Side-chain changes in a minibinder against a YbjQ family protein

The starting design is an 86-residue minibinder that sits against a YbjQ family protein from Corynebacterium pseudotuberculosis, pairing its second strand with the target's backbone and resting its fourth helix on a target helix. All structures and outcomes here come from prediction, and none has been measured.

Target: MKIMTSTVNLETQVKEVLGIVGAQYVVAINAAKDITVVFKDITGGRISGYEAEINEARQTCCNEMSESAQKKGADAVLGVSFELCSVGKGSILVVSCSGTAVKL

Starting design: SPKLLFVPRSEKQAEKAVEVFKKFLRRVGSKEAKELIRILEENEGDAFKGLEIAFLTIEDANIAFNGIDAIEAAGVDHRPVLVNQN

The predicted pose of the binder on its target:
């Protein structure tokens, strides 16, 4: 399945909204192993030294979100967003993603 | 496997996304980044097509997500669309 490019808003091509889909992935932070880590913007920003792990987590979230969308019969997920949350007093990062599963 | 497409809302936004993404790819400098630049430059006359082909081609999660972050930080209007590639 391939979505053709549109010069206009893809939302106008939606035949059916199938619901919200999402996924979450936990990244454990081990500051003792990575002395180059800088916790500059931990409450909603990037954590230097963990970009690759966060991007891998985003990819895993996409894979799971796609599977959930396929079970609903969707052709695509619109409005994809990623959220990064710090929990466990900064020792745990949660990468979450969400979007709207649709038929086109 | 699923692919993230970056679908701009207008031709002007698509052209801006191409320029921002190429700048990001030059900073990356990897073999894959150079190939993606080539794809974008071969499709200069149709920024939507160039972006679609480029994003369907990306294998490196760092290129995909950091590239989208750079495009969005530059104020390009639209959000990624997740699709399955058969």
């Amino acid at each position: 399945m391939k979505i053709m490019t549109s010069t206009v808003n893809l939302e106008t091509q939606v035949k059916e909204v199938l619901g919200i889909v999402g996924a979450q992935y936990v990244v454990a932070i081990n500051a003792a192993k990575d002395i180059t880590v800088v916790f500059k913007d931990i409450t909603g920003g990037r954590i230097s030294g963990y970009e690759a792990e966060i991007n891998e987590a985003r990819q895993t979230c996409c894979n799971e979100m796609s599977e959930s969308a396929q079970k609903k019969g969707a052709d695509a997920v619109l409005g994809v967003s990623f959220e990064l949350c710090s929990v466990g007093k900064g020792s745990i990062l949660v990468v979450s993603c969400s979007g709207t599963a649709v038929k086109l | 496997s699923p692919k993230l497409l970056f679908v701009p809302r207008s031709e002007k936004q698509a052209e801006k996304a191409v320029e921002v993404f190429k700048k990001f790819l030059r900073r990356v400098g990897s073999k894959e980044a150079k190939e993606l630049i080539r794809i974008l430059e071969e499709n200069e006359g149709d920024a939507f097509k160039g972006l679609e082909i480029a994003f369907l081609t990306i294998e490196d999660a760092n290129i995909a997500f950091n590239g989208i972050d750079a495009i969005e930080a530059a104020g390009v209007d639209h959000r990624p669309v997740l699709v399955n590639q058969n």

On that second strand, binder P80 and L82 form backbone hydrogen bonds with target V80 and V77, respectively. Binder L4, on the first strand, touches target V80 and F82. From the fourth helix, binder F65 lies against target N55, R58, Q59 and F82, binder N62 and N66 hydrogen-bond to target N55, and binder D69 forms a salt bridge with target R58.

The mutant A64Q/R79Q ranks better than the start and becomes the baseline. Neither original residue has a steady contact with the target. Now Q64, in the binder's fourth helix, hydrogen-bonds to target Q59, and Q79, in its second strand, to target E11. Glutamine's reach and amide group plausibly suit both polar partners, though the gain cannot be assigned to either substitution alone.

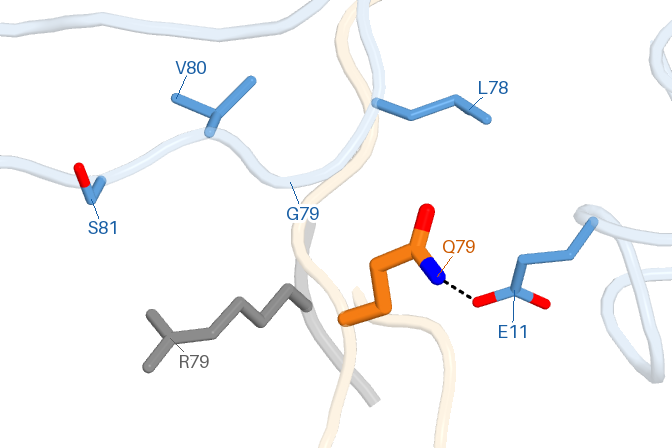
R79Q with the old side chain in gray, the new one in orange, and target E11, L78, G79, V80 and S81 in blue. Dashes in these pictures mark polar contacts in a single prediction; the text counts only contacts that most of the models share.

I53K, in the binder's third helix, is predicted to be very harmful and is dropped. The isoleucine has no lasting contact with the target, yet the mutant cannot be placed reliably. The contacts do not explain this, although a charge here might disturb the binder's own fold.

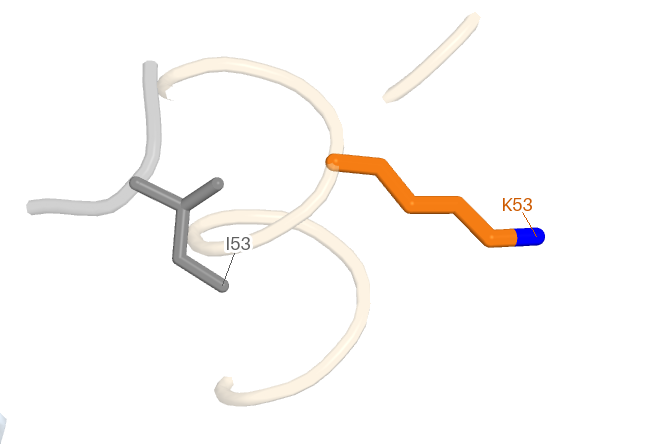
I53K laid onto the baseline pose, with no target residue near enough to draw.

F48M/I71M is predicted to stabilize the complex, and both substitutions join the baseline. In the third helix, binder F48 touches target V8, while the more flexible methionine reaches target T7 as well. Binder position 71 has no steady contact either way. Elsewhere, binder Q79 gains packing and a hydrogen bond to the backbone at target G79, and binder E52 loses contact with target T5 and S6. A better fit to the target loop is plausible, but M48 is not tested alone.

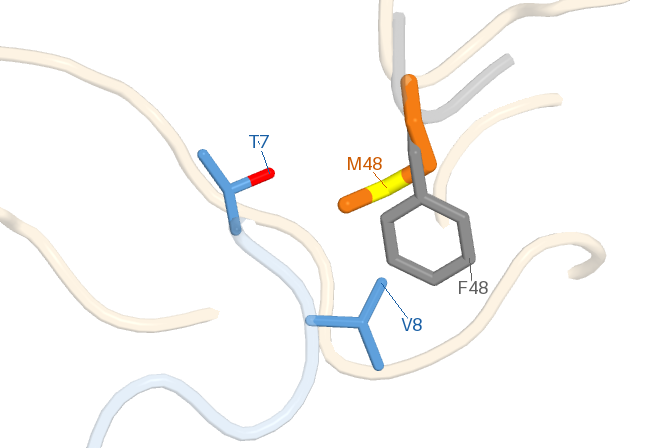
F48M beside target T7 and V8.

With N84R the ranking is about the same, so the baseline keeps asparagine. On the second strand, binder N84 hydrogen-bonds to target S66 and Q70 and leans on the latter. Arginine retains the Q70 contacts and gives up the S66 bond, apparently at little net cost.

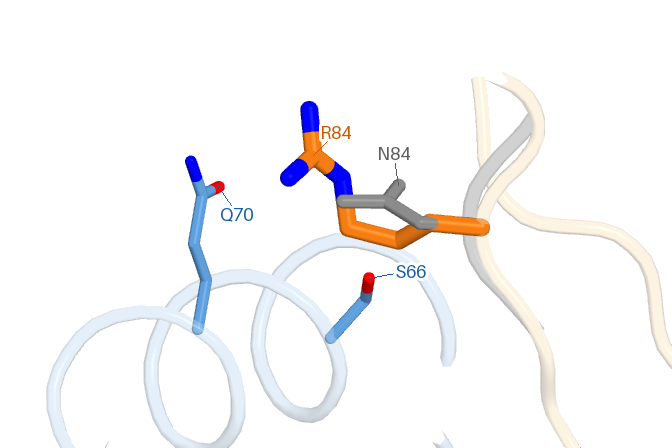
N84R beside target S66 and Q70.

F65Y/L82S ranks far worse and is set aside. In the baseline, binder F65 spans the target helix and target F82, while binder L82 nestles among target C62, M65, S66 and V77. The mutant has no dependable pose to inspect. Both substitutions bring a hydroxyl to a nonpolar side chain's site, and serine also removes bulk, so either could be responsible.

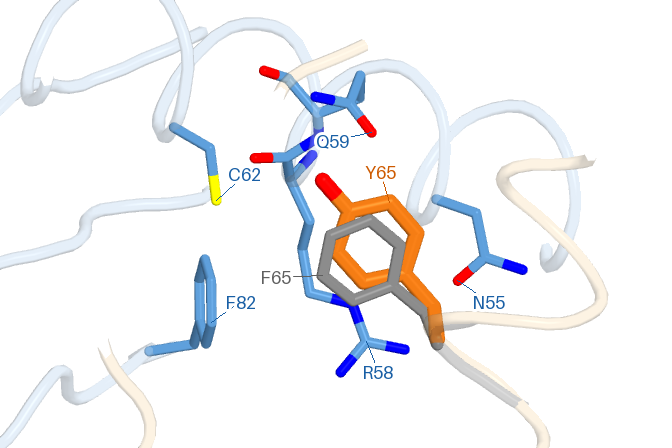
F65Y laid onto the baseline pose, with target N55, R58, Q59, C62 and F82.

F65L is predicted to destabilize the complex, and phenylalanine stays. Leucine still meets target N55, R58 and F82 but no longer reaches Q59. The bond from binder Q64 to target Q59 also disappears, as does the contact of binder M48 with target T7. Being hydrophobic seems insufficient here, and the broad ring probably covers the helix surface better.

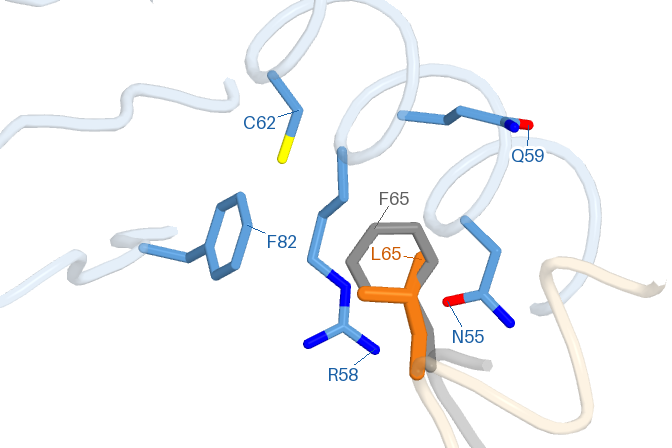
F65L among target N55, R58, Q59, C62 and F82.

The first-strand pair P2S/L4F is predicted to be very harmful and is not kept. Binder P2 rests on target N63 and S66, whereas serine only hydrogen-bonds to N63. Phenylalanine touches target V80 and F82 just as leucine does. Other contacts rearrange: binder V7 and M48 leave target T7, for example, while binder A61 meets target N55. Lost proline packing or crowding by the larger ring could be the cause.

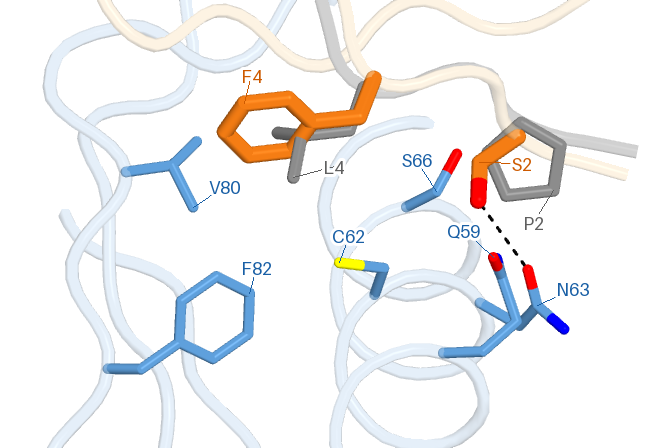
P2S/L4F with target Q59, C62, N63, S66, V80 and F82.

F65V/L82I ranks far below the baseline, which stands. No trustworthy pose emerges to compare with the original packing along the target helix. Both new residues are hydrophobic, but both branch close to the backbone, and valine is much smaller than phenylalanine. That suggests shape matters at one or both sites.

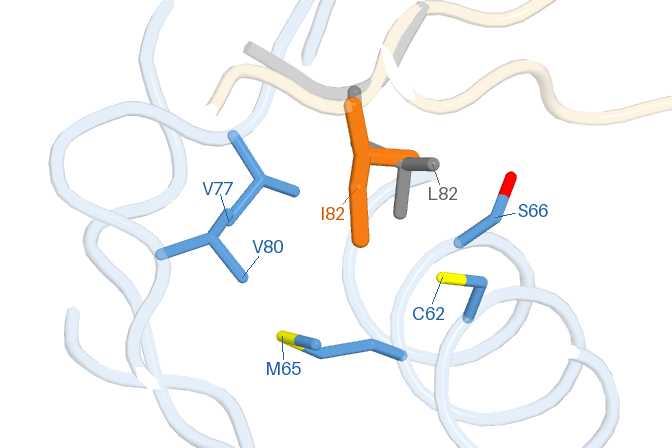
L82I among target C62, M65, S66, V77 and V80.

L82E is predicted to destabilize the complex severely and is discarded. The leucine occupies a largely nonpolar site that includes target C62, M65 and V77, and with glutamate the binder's placement becomes uncertain. The likely reason is the cost of pulling a charged group out of water into those surroundings.

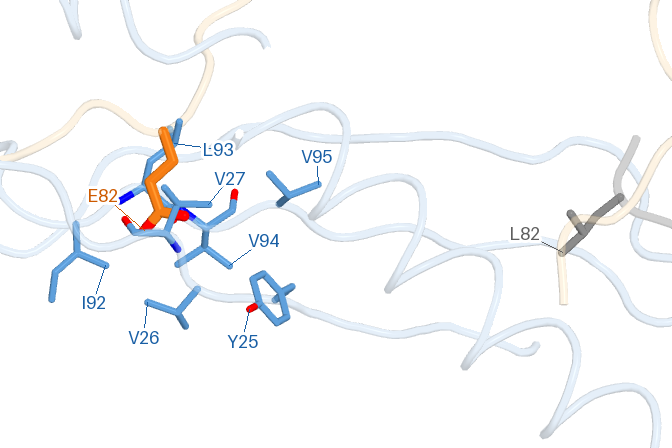
L82E laid onto the baseline pose, with target Y25 to V27 and I92 to V95.

P80L is predicted to be helpful and is carried forward. Leucine preserves the second strand's backbone hydrogen bonds to target G79 and V80, and extends proline's packing from target V80 to target F82. Binder L4 also picks up target C62, while binder Q79 stops packing against target G79. The longer side chain appears to fill out a hydrophobic patch without upsetting the strand pairing.

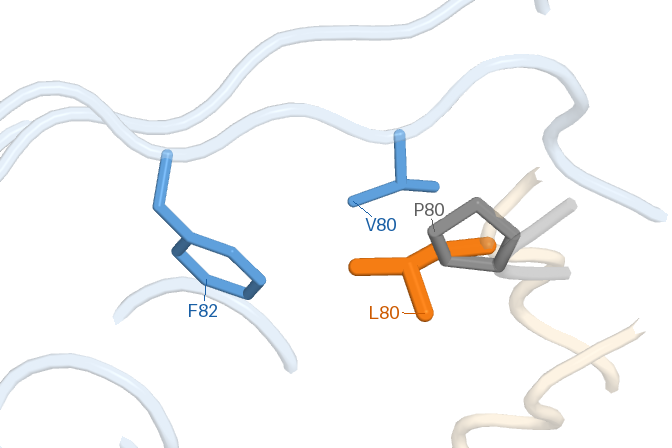
P80L beside target V80 and F82.

P2W/Q79E leaves the ranking essentially unchanged and is not adopted. Where proline touches target N63 and S66, tryptophan spreads over target S66, A69, Q70, A74, D75 and A76 and hydrogen-bonds to Q70. Binder N84 also gains a backbone bond to target D75. Binder E79 still bonds to target G79, but trades the bond to target E11 for a close approach of negative charges. Gains and losses may cancel, though neither substitution is tested separately.

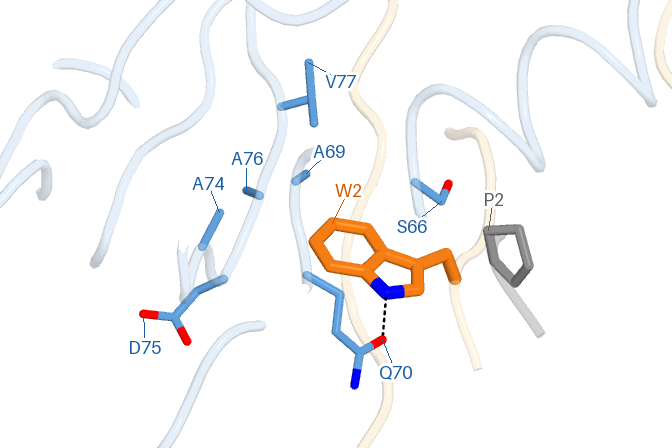
P2W with target S66, A69, Q70 and A74 to V77.

L82R ranks far worse, so leucine remains. Its fit against target C62, M65, S66 and V77 gives way to a complex with no reliable arrangement. Since glutamate fares similarly, the trouble is probably not the sign of the charge but the loss of a well-fitting nonpolar group.

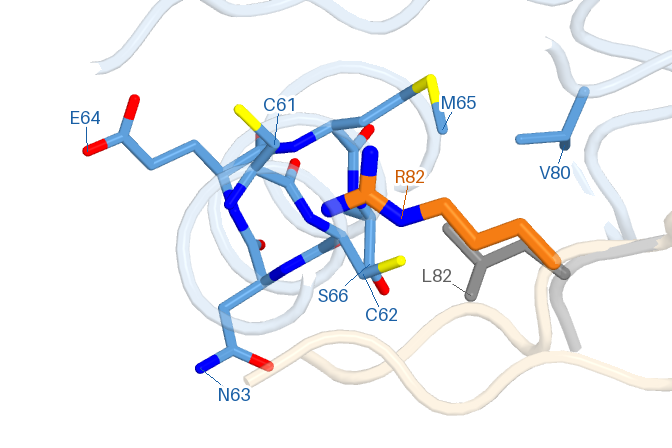
L82R laid onto the baseline pose, with target C61 to S66 and V80.

R9Y, in a binder loop, is predicted to be harmless but brings no gain, and arginine is retained. A salt bridge with target E11 is replaced by a glancing touch from tyrosine. The charge pair seems to contribute little, as is common when water competes for both partners.

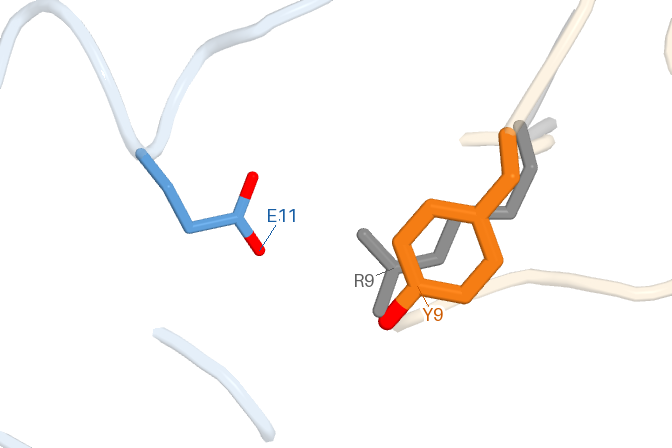
R9Y beside target E11.

L82K is predicted to be very harmful and is rejected. The model cannot settle on a binding position, so there are no new contacts to read. Lysine has a long hydrocarbon stem, but its charged tip presumably suits leucine's site by target M65 and V77 poorly.

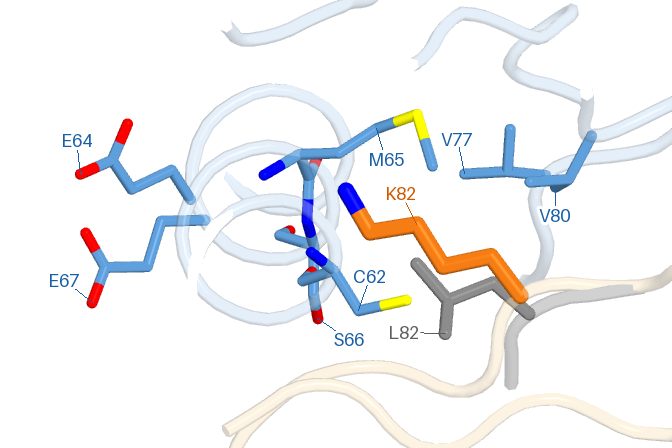
L82K laid onto the baseline pose, with target residues including C62, M65, S66 and V77.

R27Y/N84Q ranks about level with the baseline, which stays as it is. Binder position 27, in the first helix, makes no consistent target contact with either residue. Binder N84 now simply rests on target Q70, whereas glutamine hydrogen-bonds to target S66 and Q70. As with arginine here, changing these polar contacts appears to matter little.

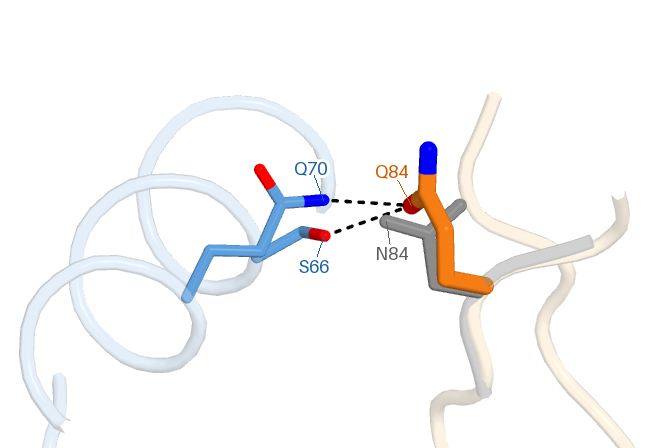
N84Q beside target S66 and Q70.

F65W/D69I, in the fourth helix, is predicted to destabilize the complex and is left out. Tryptophan keeps the contacts with target N55, R58 and F82 but misses Q59. Isoleucine only grazes target R58, where aspartate makes a salt bridge, and binder L4 comes away from target V80 and F82. An oversized ring, the missing charge pair or both could account for the result.

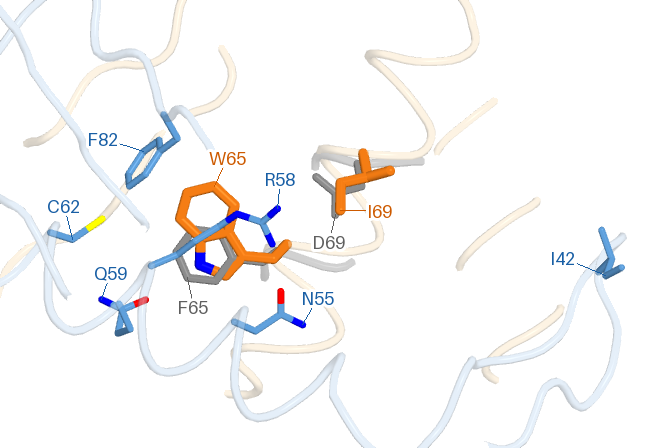
F65W/D69I with target I42, N55, R58, Q59, C62 and F82.

For L4Q/P8S the ranking is far worse, and neither first-strand substitution is kept. Binder L4 sits against target C62, V80 and F82, and binder P8 just brushes target V8. Neither replacement holds a steady contact, the binder shifts, and its L82 loses target S66. Removing leucine from the hydrophobic patch is a plausible cause, but losing proline's backbone restraint could also contribute.

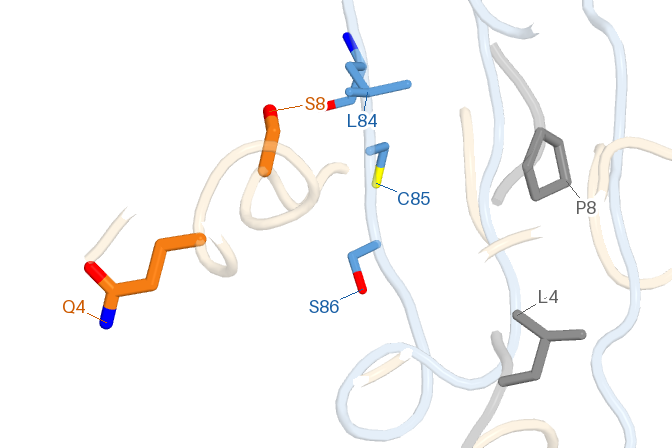
L4Q/P8S with the old binder laid onto the new pose, near target L84, C85 and S86.

L4I/F65S is predicted to destabilize the complex greatly, leaving the baseline in place. Unlike leucine, isoleucine touches only target C62, and serine retains only target N55 from phenylalanine's partners. Both positions thus let go of target F82, which suggests that the hydrophobic center of the interface is left underfilled.

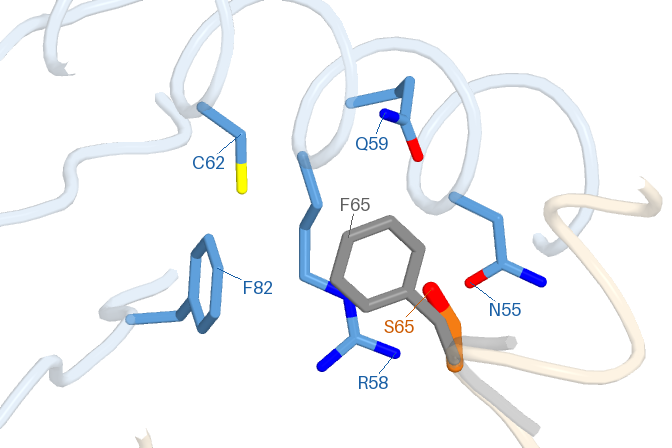
F65S among target N55, R58, Q59, C62 and F82.

The best design overall carries F48M/A64Q/I71M/R79Q/P80L. It ranks far better than the start, and its interface is predicted with confidence.

Final design: SPKLLFVPRSEKQAEKAVEVFKKFLRRVGSKEAKELIRILEENEGDAMKGLEIAFLTIEDANIQFNGIDAMEAAGVDHQLVLVNQN

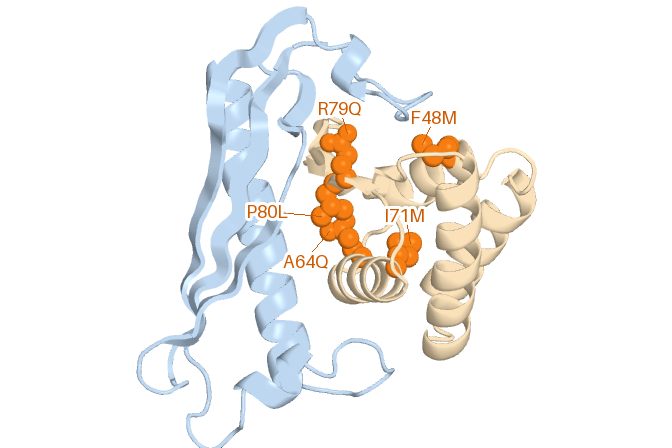
The final complex, with the target in pale blue, the binder in pale orange and side chains that differ from the start as orange spheres.

Against this target, the predictions favor a strand that pairs with the backbone of target V77, G79 and V80, along with nonpolar side chains covering target C62, M65, V77, V80 and F82. Leucines at binder positions 4, 80 and 82 supply that cover, and phenylalanine at 65 links it to the target helix. Single substitutions support the choices at 65, 80 and 82, while the case for L4 rests on paired changes.

Around that center, the favored design has binder Q64 and Q79 bonding to target Q59 and E11, binder M48 on target V8, and binder D69 opposite target R58, though their separate contributions are unresolved. Binder positions 9, 27 and 84 look tolerant of the substitutions tried. The predictions argue against either charge at binder position 82, lysine at 53, and trading F65 for leucine. They also advise caution with any change of size, branching or polarity at binder positions 4, 65 and 82, since every mutant that alters one of them ranks worse.